The target is a ChrR-like cupin domain-containing protein.

Target sequence: MPVTKEHREFHAIAMSGDGWQLPEGYKPGGGVDEKILSGSLDPEQRQGSRTRLLRFQPGVFTTKPFVHDYWEEVFLLEGDLTVGNDEEGNGGEAFVAPTYACRPPGVYHGPFKSEGGCLLLEIHYYDPA

Starting nanobody, numbered sequentially along the chain: QVQLQESGGGLVQPGGSLRLSCAASGRISRADRMSWFRQAPGKEREFVAVAFGLVNYAFYADSVQGRFTVSRDDAKNTVYLQMNSLKPEDTAVYYCAIVVYEDGKIGDRYWGQGTQVTVSS

Modelled complex:
């Protein structure tokens, strides 16, 4: 079955508790969480689309690059994000909101660090069949 | 240059409340990140809360979620931490921090000198 998004008009988004969870590929307790706003991905069928919020606590960094087989568009809504830090969280190229990234399937990206903490809007999707 | 001064710490019994303030001197903007950290003796400094000004919300460490509330008064260059239902585990020096942004780049990070919070009978 195709993965689709349902219509949902403007509504308040709970910024604590409900729906905030550990994103795939991130360490538990590592200071990064996500909230799915709409949709889902089916990696076995390589179909679907997903829109999420992603948050970093101040001072949090990841240590390994990410790669995936879907498109990723990212808008940094608030705060800062550094891309390409080392395993100790040093170095990389820093960006401050607002900024935007588009990542085609197969592009390696990260690791990521946030000095002040950040909020990202992310859209993930597979090409249509 | 930004200087931060915390106030409002003290001794409180378990279950009690305290309100911390952090006043910033110097020019700051709504985009700058103001946050709270804490450090207990012999432990690493840990994140407590960060106030987001542009989207008007806060992000909390799991250990304080539902008990602590951060707020920000940009007109007064002040961030607050309301701490309710305090536990002995909350005993620490609480630090205010700010990350300043200039011309689309990460500027300096500044720390306050800290205020002691002690939760005990």
């Amino acid at each position: 079955m195709p993965v689709t998004k349902e219509h949902r008009e403007f509504h308040a988004i709970a910024m604590s508790g409900d729906g905030w969870q550990l994103p795939e590929g991130y360490k538990p307790g590592g200071g990064v969480d996500e909230k799915i706003l709409s949709g889902s991905l089916d990696p076995e069928q390589r179909q679907g689309s997903r829109t999420r919020l992603l948050r970093f606590q101040p001072g949090v960094f990841t240590t390994k690059p990410f790669v995936h087989d879907y498109w990723e568009e990212v808008f940094l809504l608030e705060g800062d994000l550094t891309v390409g830090n080392d395993e100790e969280g040093n170095g990389g190229e820093a960006f401050v909101a607002p900024t935007y990234a588009c990542r085609p399937p197969g592009v390696y990206h990260g690791p990521f660090k946030s000095e002040g903490g950040c909020l990202l809007l992310e859209i993930h999707y597979y090409d249509p069949a | 240059q930004v200087q931060l001064q915390e106030s409002g710490g003290g001794l409180v019994q378990p279950g009690g409340s305290l309100r911390l303030s952090c006043a910033a001197s110097g020019r700051i903007s709504r985009a700058d990140r103001m946050s709270w950290f804490r450090q207990a003796p012999g432990k690493e400094r840990e994140f407590v809360a960060v106030a987001f000004g542009l989207v008007n919300y806060a992000f909390y460490a799991d250990s304080v979620q539902g008990r602590f509330t951060v707020s920000r008064d940009d007109a007064k260059n002040t961030v607050y931490l309301q701490m309710n239902s305090l536990k002995p585990e909350d005993t620490a020096v609480y630090y205010c921090a700010i990350v300043v942004y200039e011309d689309g780049k990460i500027g300096d990070r500044y720390w306050g000198q800290g205020t002691q919070v002690t939760v005990s009978s």

All structures and binding outcomes here are computed rather than measured.

## Variant 1

Problem: What follows from the binder replacements Val55→Leu and Ala58→Ser in CDR2, with Val99→Arg in CDR3?

Solution: Predicted binding is far weaker, so the starting nanobody remains the working design. Binder Val55 originally makes a backbone hydrogen bond to target Glu78, Ala58 has no steady partner, and Val99 rests against target Glu115 and Gly116. Arginine may crowd that loop, but the variant cannot be placed reliably, leaving the cause open.

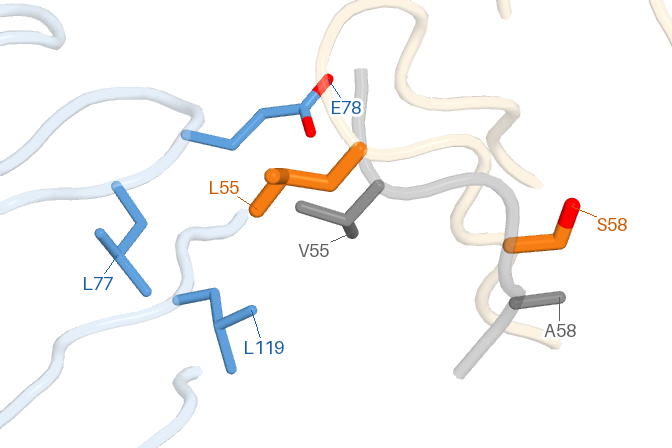
Val55→Leu and Ala58→Ser with target Leu77, Glu78 and Leu119, showing old side chains in gray, new ones in orange and target residues in blue. These views use one predicted model apiece and draw its polar contacts as dashes; the text follows the consensus of the predictions, so the two can differ.

## Variant 2

Problem: How does Phe52→Tyr in CDR2 affect binding?

Solution: It is predicted to be damaging, and Phe52 stays. Phenylalanine lies against target Glu78, Gly117, Cys118 and Leu119. Tyrosine hydrogen-bonds to the Cys118 backbone but packs only against Glu78 and Leu119, suggesting that the new bond does not repay the lost fit.

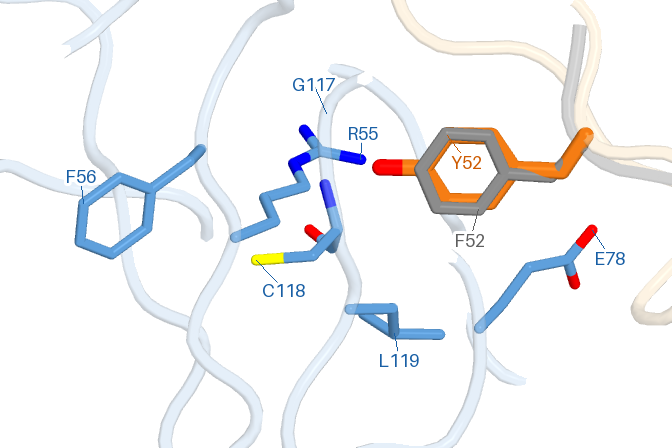
Phe52→Tyr with target Glu78, Gly117, Cys118 and Leu119.

## Variant 3

Problem: What happens with Val55→Ile and Tyr57→Val, both in CDR2?

Solution: The pair is predicted to improve binding and enters the working design. Binder Ile55 keeps the backbone hydrogen bond to target Glu78 and reaches target Leu119. The smaller Val57 gives up Leu119 but still meets target Met15. Isoleucine's extra carbon may improve hydrophobic packing, though neither replacement is tested alone.

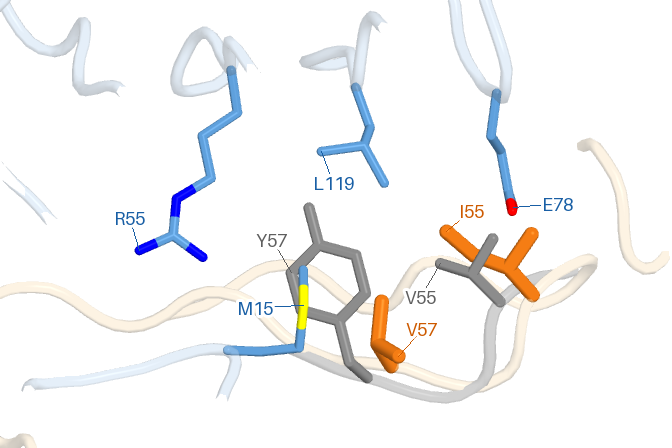
Tyr57→Val and Val55→Ile with target Met15, Arg55, Glu78 and Leu119.

## Variant 4

Problem: What does Ala58→Ser in CDR2 do alone?

Solution: Predicted binding is weaker, so alanine stays. Either residue only grazes target Met15 and Arg55, while binder Phe52 gains contact with target Leu119. These contacts do not explain the decline.

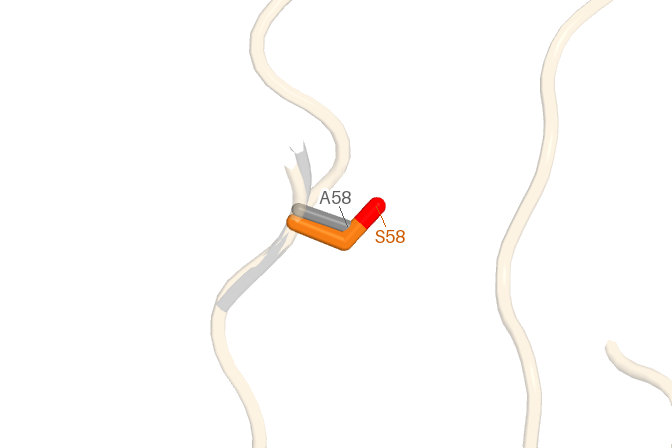
Ala58→Ser, with no target residue near enough to draw.

## Variant 5

Problem: How does the complex respond to Arg33→Ser in CDR1?

Solution: The replacement is predicted to stabilize the complex and is carried forward. Arginine forms a salt bridge with target Glu78 and touches Gly116. Serine loses the bridge, keeps the Gly116 contact and hydrogen-bonds to that residue's backbone.

CDR2 contacts also shift. Binder Phe52 trades target Cys118 for Gly79 and Gly116, and binder Leu54 reaches target Ala97, while binder Gly53 and Ile55 release target Glu78 and Leu119, respectively. A small side chain may let the binder settle against this glycine-rich surface.

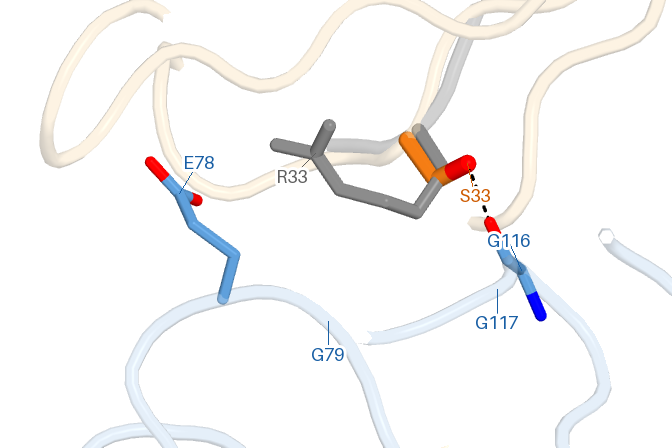
Arg33→Ser with target Glu78, Gly79, Gly116 and Gly117.

## Variant 6

Problem: With binder Ser33 in place, what does Ala58→Ser do?

Solution: It is predicted to be tolerated, with little change, and is not adopted. Both residues merely brush target Met15. Comparison with variant 4 suggests that a replacement's effect can depend on the surrounding sequence.

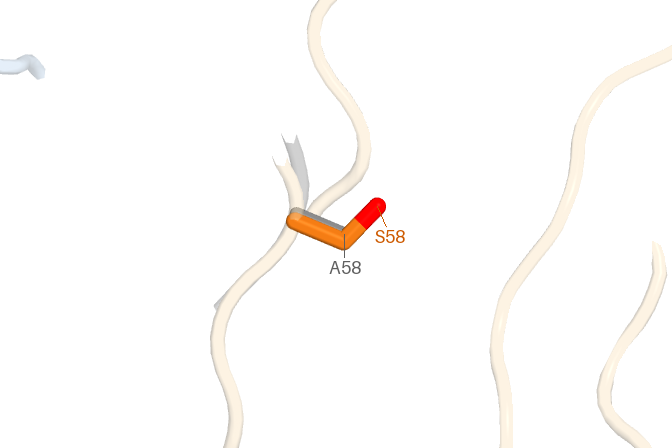
Ala58→Ser, with no target residue within drawing range.

## Variant 7

Problem: What comes of Phe52→Asn in CDR2, with Gly104→Ala and Lys105→Leu in CDR3?

Solution: The variant is far less likely to bind, by the model, and is set aside. Binder Phe52 covers target Glu78, Gly79, Gly116 and Gly117, whereas both CDR3 residues only skim target Val96. Losing the ring is a plausible cause, but no dependable structure emerges and the replacements cannot be separated.

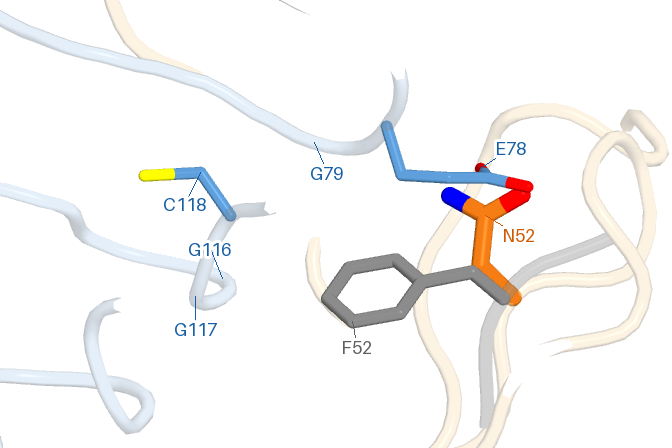
Phe52→Asn laid onto the working design's pose, with target Glu78, Gly79, Gly116 and Gly117.

## Variant 8

Problem: How do Phe52→Arg in CDR2 and Arg109→Tyr in CDR3 fare?

Solution: They are predicted to impair binding severely and are dropped. Binder Arg52 keeps target Glu78 and Gly117 and adds Cys118, but loses Gly79 and Gly116. Binder Tyr109 scarcely reaches target Glu115, where arginine makes a salt bridge. Losing the flat ring, the charge pair or both could account for the decline.

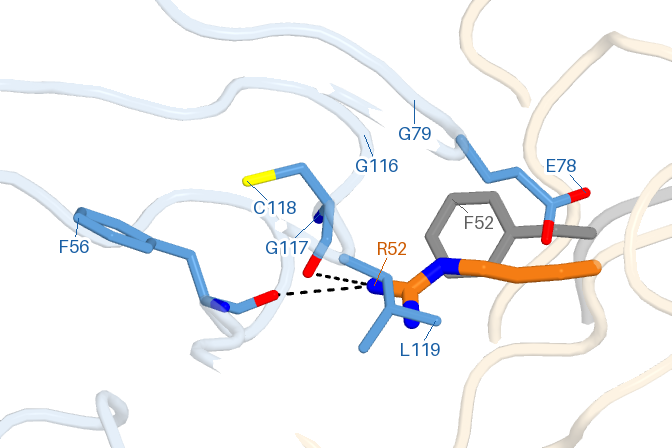
Phe52→Arg with target Glu78, Gly79, Gly116, Gly117 and Cys118.

## Variant 9

Problem: What is the effect of Phe52→His and Ile55→Phe in CDR2, plus Gly104→Asn in CDR3?

Solution: Predicted binding is much weaker, and the working design stands. Binder His52 hydrogen-bonds to the backbone of target Gly116 but no longer packs against it or Gly79. Binder Phe55 preserves isoleucine's contacts with target Leu77 and Glu78, and binder position 104 remains peripheral. As with tyrosine, a polar ring at 52 may be a poor trade, although this variant does not isolate it.

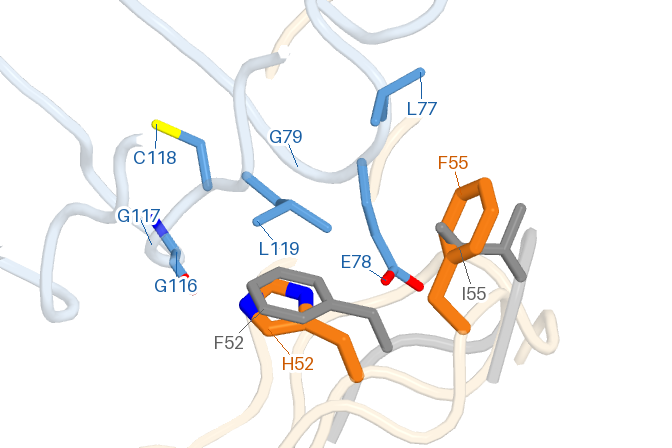
Phe52→His and Ile55→Phe with target Leu77, Glu78, Gly79 and Gly116.

## Variant 10

Problem: What do the binder replacements Ile55→Arg and Phe59→Val do in CDR2?

Solution: They are predicted to destabilize the complex greatly, and neither is kept. The new arginine finds no steady partner, forfeiting isoleucine's packing against target Leu77 and Glu78 and its backbone hydrogen bond. Binder Val59 still meets target Arg55 and adds Gln57. A long, charged side chain probably suits the Leu77 patch poorly, though the lost ring at 59 may also matter.

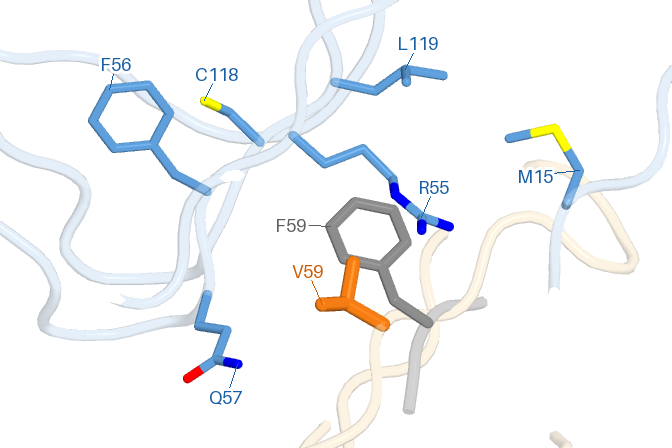
Phe59→Val with target Met15, Arg55, Phe56 and Gln57.

## Variant 11

Problem: How does Asp108→Asn in CDR3 affect the complex?

Solution: Predicted binding is essentially unchanged, and the working design keeps aspartate. Neither residue contacts the target consistently, which may be why removing the charge matters little.

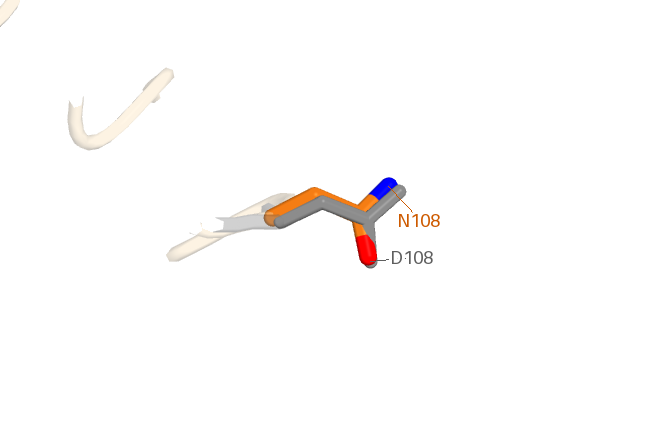
Asp108→Asn, with no target residue close enough to show.

## Variant 12

Problem: What results from Val57→Tyr in CDR2, with Asp108→Asn and Arg109→Thr in CDR3?

Solution: The combination is predicted to be advantageous, and all three join the working design. Binder Val57 by now leans on target Glu78. Tyrosine instead lies against target Met15, Arg55 and Leu119, hydrogen-bonding to Arg55 and the Met15 backbone. Binder Thr109 replaces the salt bridge to target Glu115 with a hydrogen bond, while binder Asn108 has no steady contact.

Tyrosine's ring and hydroxyl plausibly help, but the credit cannot be divided. Variant 3 improves while removing this same tyrosine, so its value may depend on its neighbors.

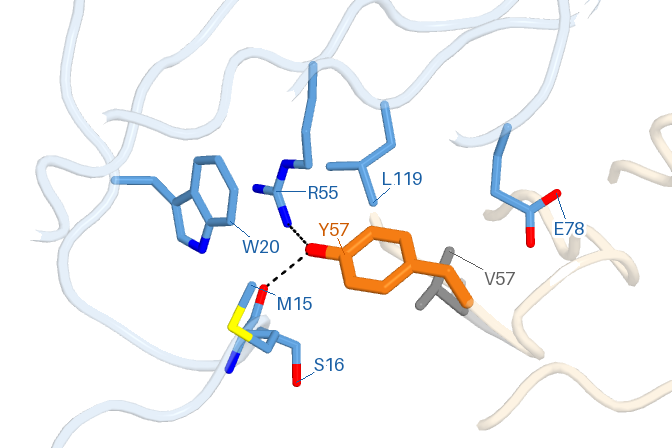
Val57→Tyr with target Met15, Arg55, Glu78 and Leu119.

## Variant 13

Problem: How does Ser35→Lys in CDR1 fare alongside Gly53→Asp and Phe59→Val in CDR2?

Solution: The set is predicted to be very damaging and is discarded. Binder positions 35 and 53 previously make only glancing contact. Lys35 now presses on target Pro58 and hydrogen-bonds to the Glu115 backbone, and Asp53 makes a backbone hydrogen bond to target Glu78. However, binder Val59 loses target Phe56 and Gln57, keeping only Arg55. Lost packing, or repulsion between aspartate and Glu78, may outweigh the new bonds.

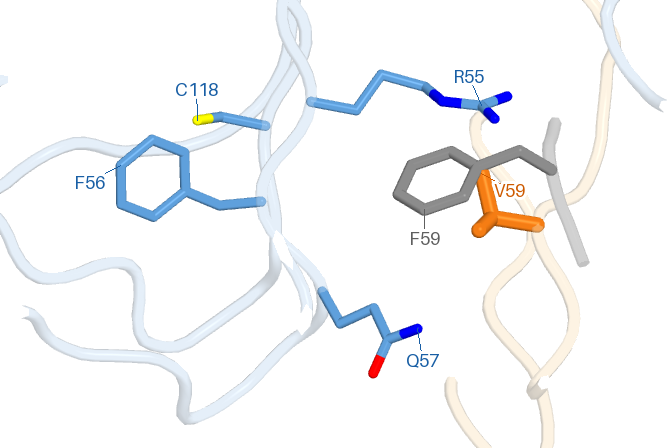
Phe59→Val with target Arg55, Phe56, Gln57 and Cys118.

## Variant 14

Problem: What follows from Phe52→Leu and Ile55→Lys in CDR2, with Ile106→Tyr in CDR3?

Solution: By the model, this variant is much less likely to bind, so it is not kept. Binder Leu52 loses target Gly79, and binder Lys55 lets go of target Leu77 and Glu78. Binder Tyr106 meets target Val96 instead of Asp80, Ala94 and Glu115. Lysine echoes the arginine of variant 10, but any of these losses could contribute.

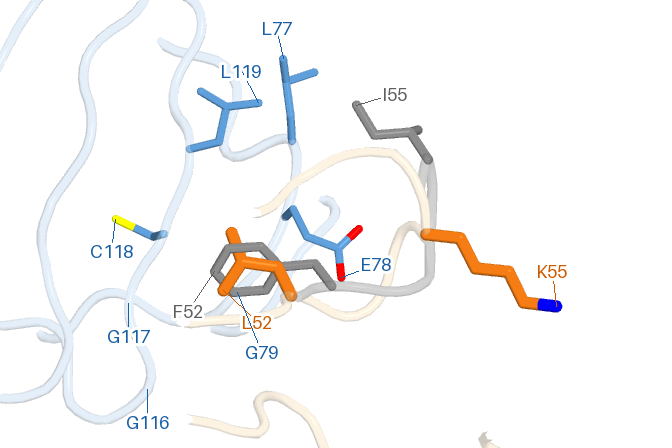
Phe52→Leu and Ile55→Lys with target Leu77, Glu78, Gly79 and Cys118.

## Variant 15

Problem: What does Ala31→Arg do in CDR1?

Solution: It is predicted to be tolerated without clear gain, and alanine stays. Alanine has no steady partner, whereas arginine hydrogen-bonds to the backbone of target Ala97. Binder Tyr57 gains target Glu78, but binder Ile55 loses target Leu77, so the changes may cancel.

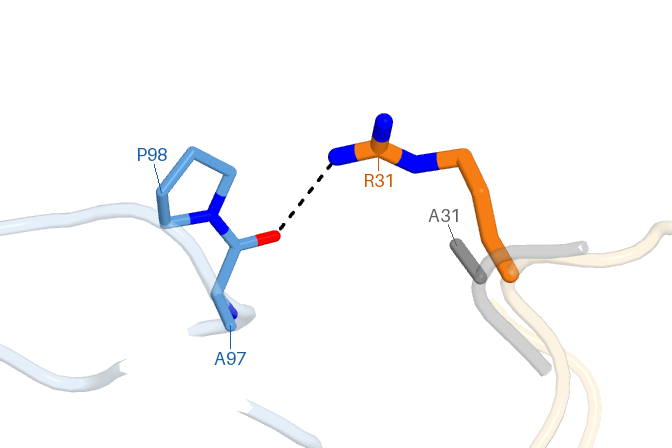
Ala31→Arg with target Ala97 and Pro98.

## What the predictions favor

The best design is variant 12, with far stronger predicted binding than the start. It carries Arg33→Ser, Val55→Ile, Asp108→Asn and Arg109→Thr, with Tyr57 restored.

Final sequence: QVQLQESGGGLVQPGGSLRLSCAASGRISRADSMSWFRQAPGKEREFVAVAFGLINYAFYADSVQGRFTVSRDDAKNTVYLQMNSLKPEDTAVYYCAIVVYEDGKIGNTYWGQGTQVTVSS

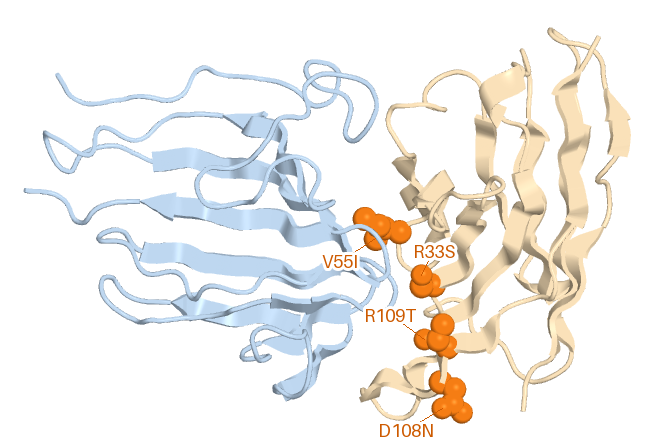
The whole final complex, with the target pale blue, the binder pale orange and side chains that differ from the start as orange spheres.

The predictions favor a CDR2 rich in aromatic and hydrophobic side chains. Binder Phe52 covers target Glu78, Gly79, Gly117 and Cys118, and binder Ile55 meets target Leu77, while binder residues 54 to 56 make backbone hydrogen bonds to Glu78. Binder Tyr57 spans target Met15, Arg55 and Leu119, and binder Phe59 lies along target residues 55 to 57.

At binder position 33, small, polar serine is favored over arginine, the only gain traced to a single replacement. Binder Val99, Tyr101, Ile106 and Thr109 supply packing and hydrogen bonds around target Asp80 and Glu115. Binder Phe37, Phe47 and Val50 surround target Pro58, though they are never varied.

The predictions disfavor tyrosine at binder position 52 and, on evidence from combined replacements only, the other substitutes tried there, positive charge at 55 and valine at 59. Overall, they favor preserving close packing over trading it for extra hydrogen bonds.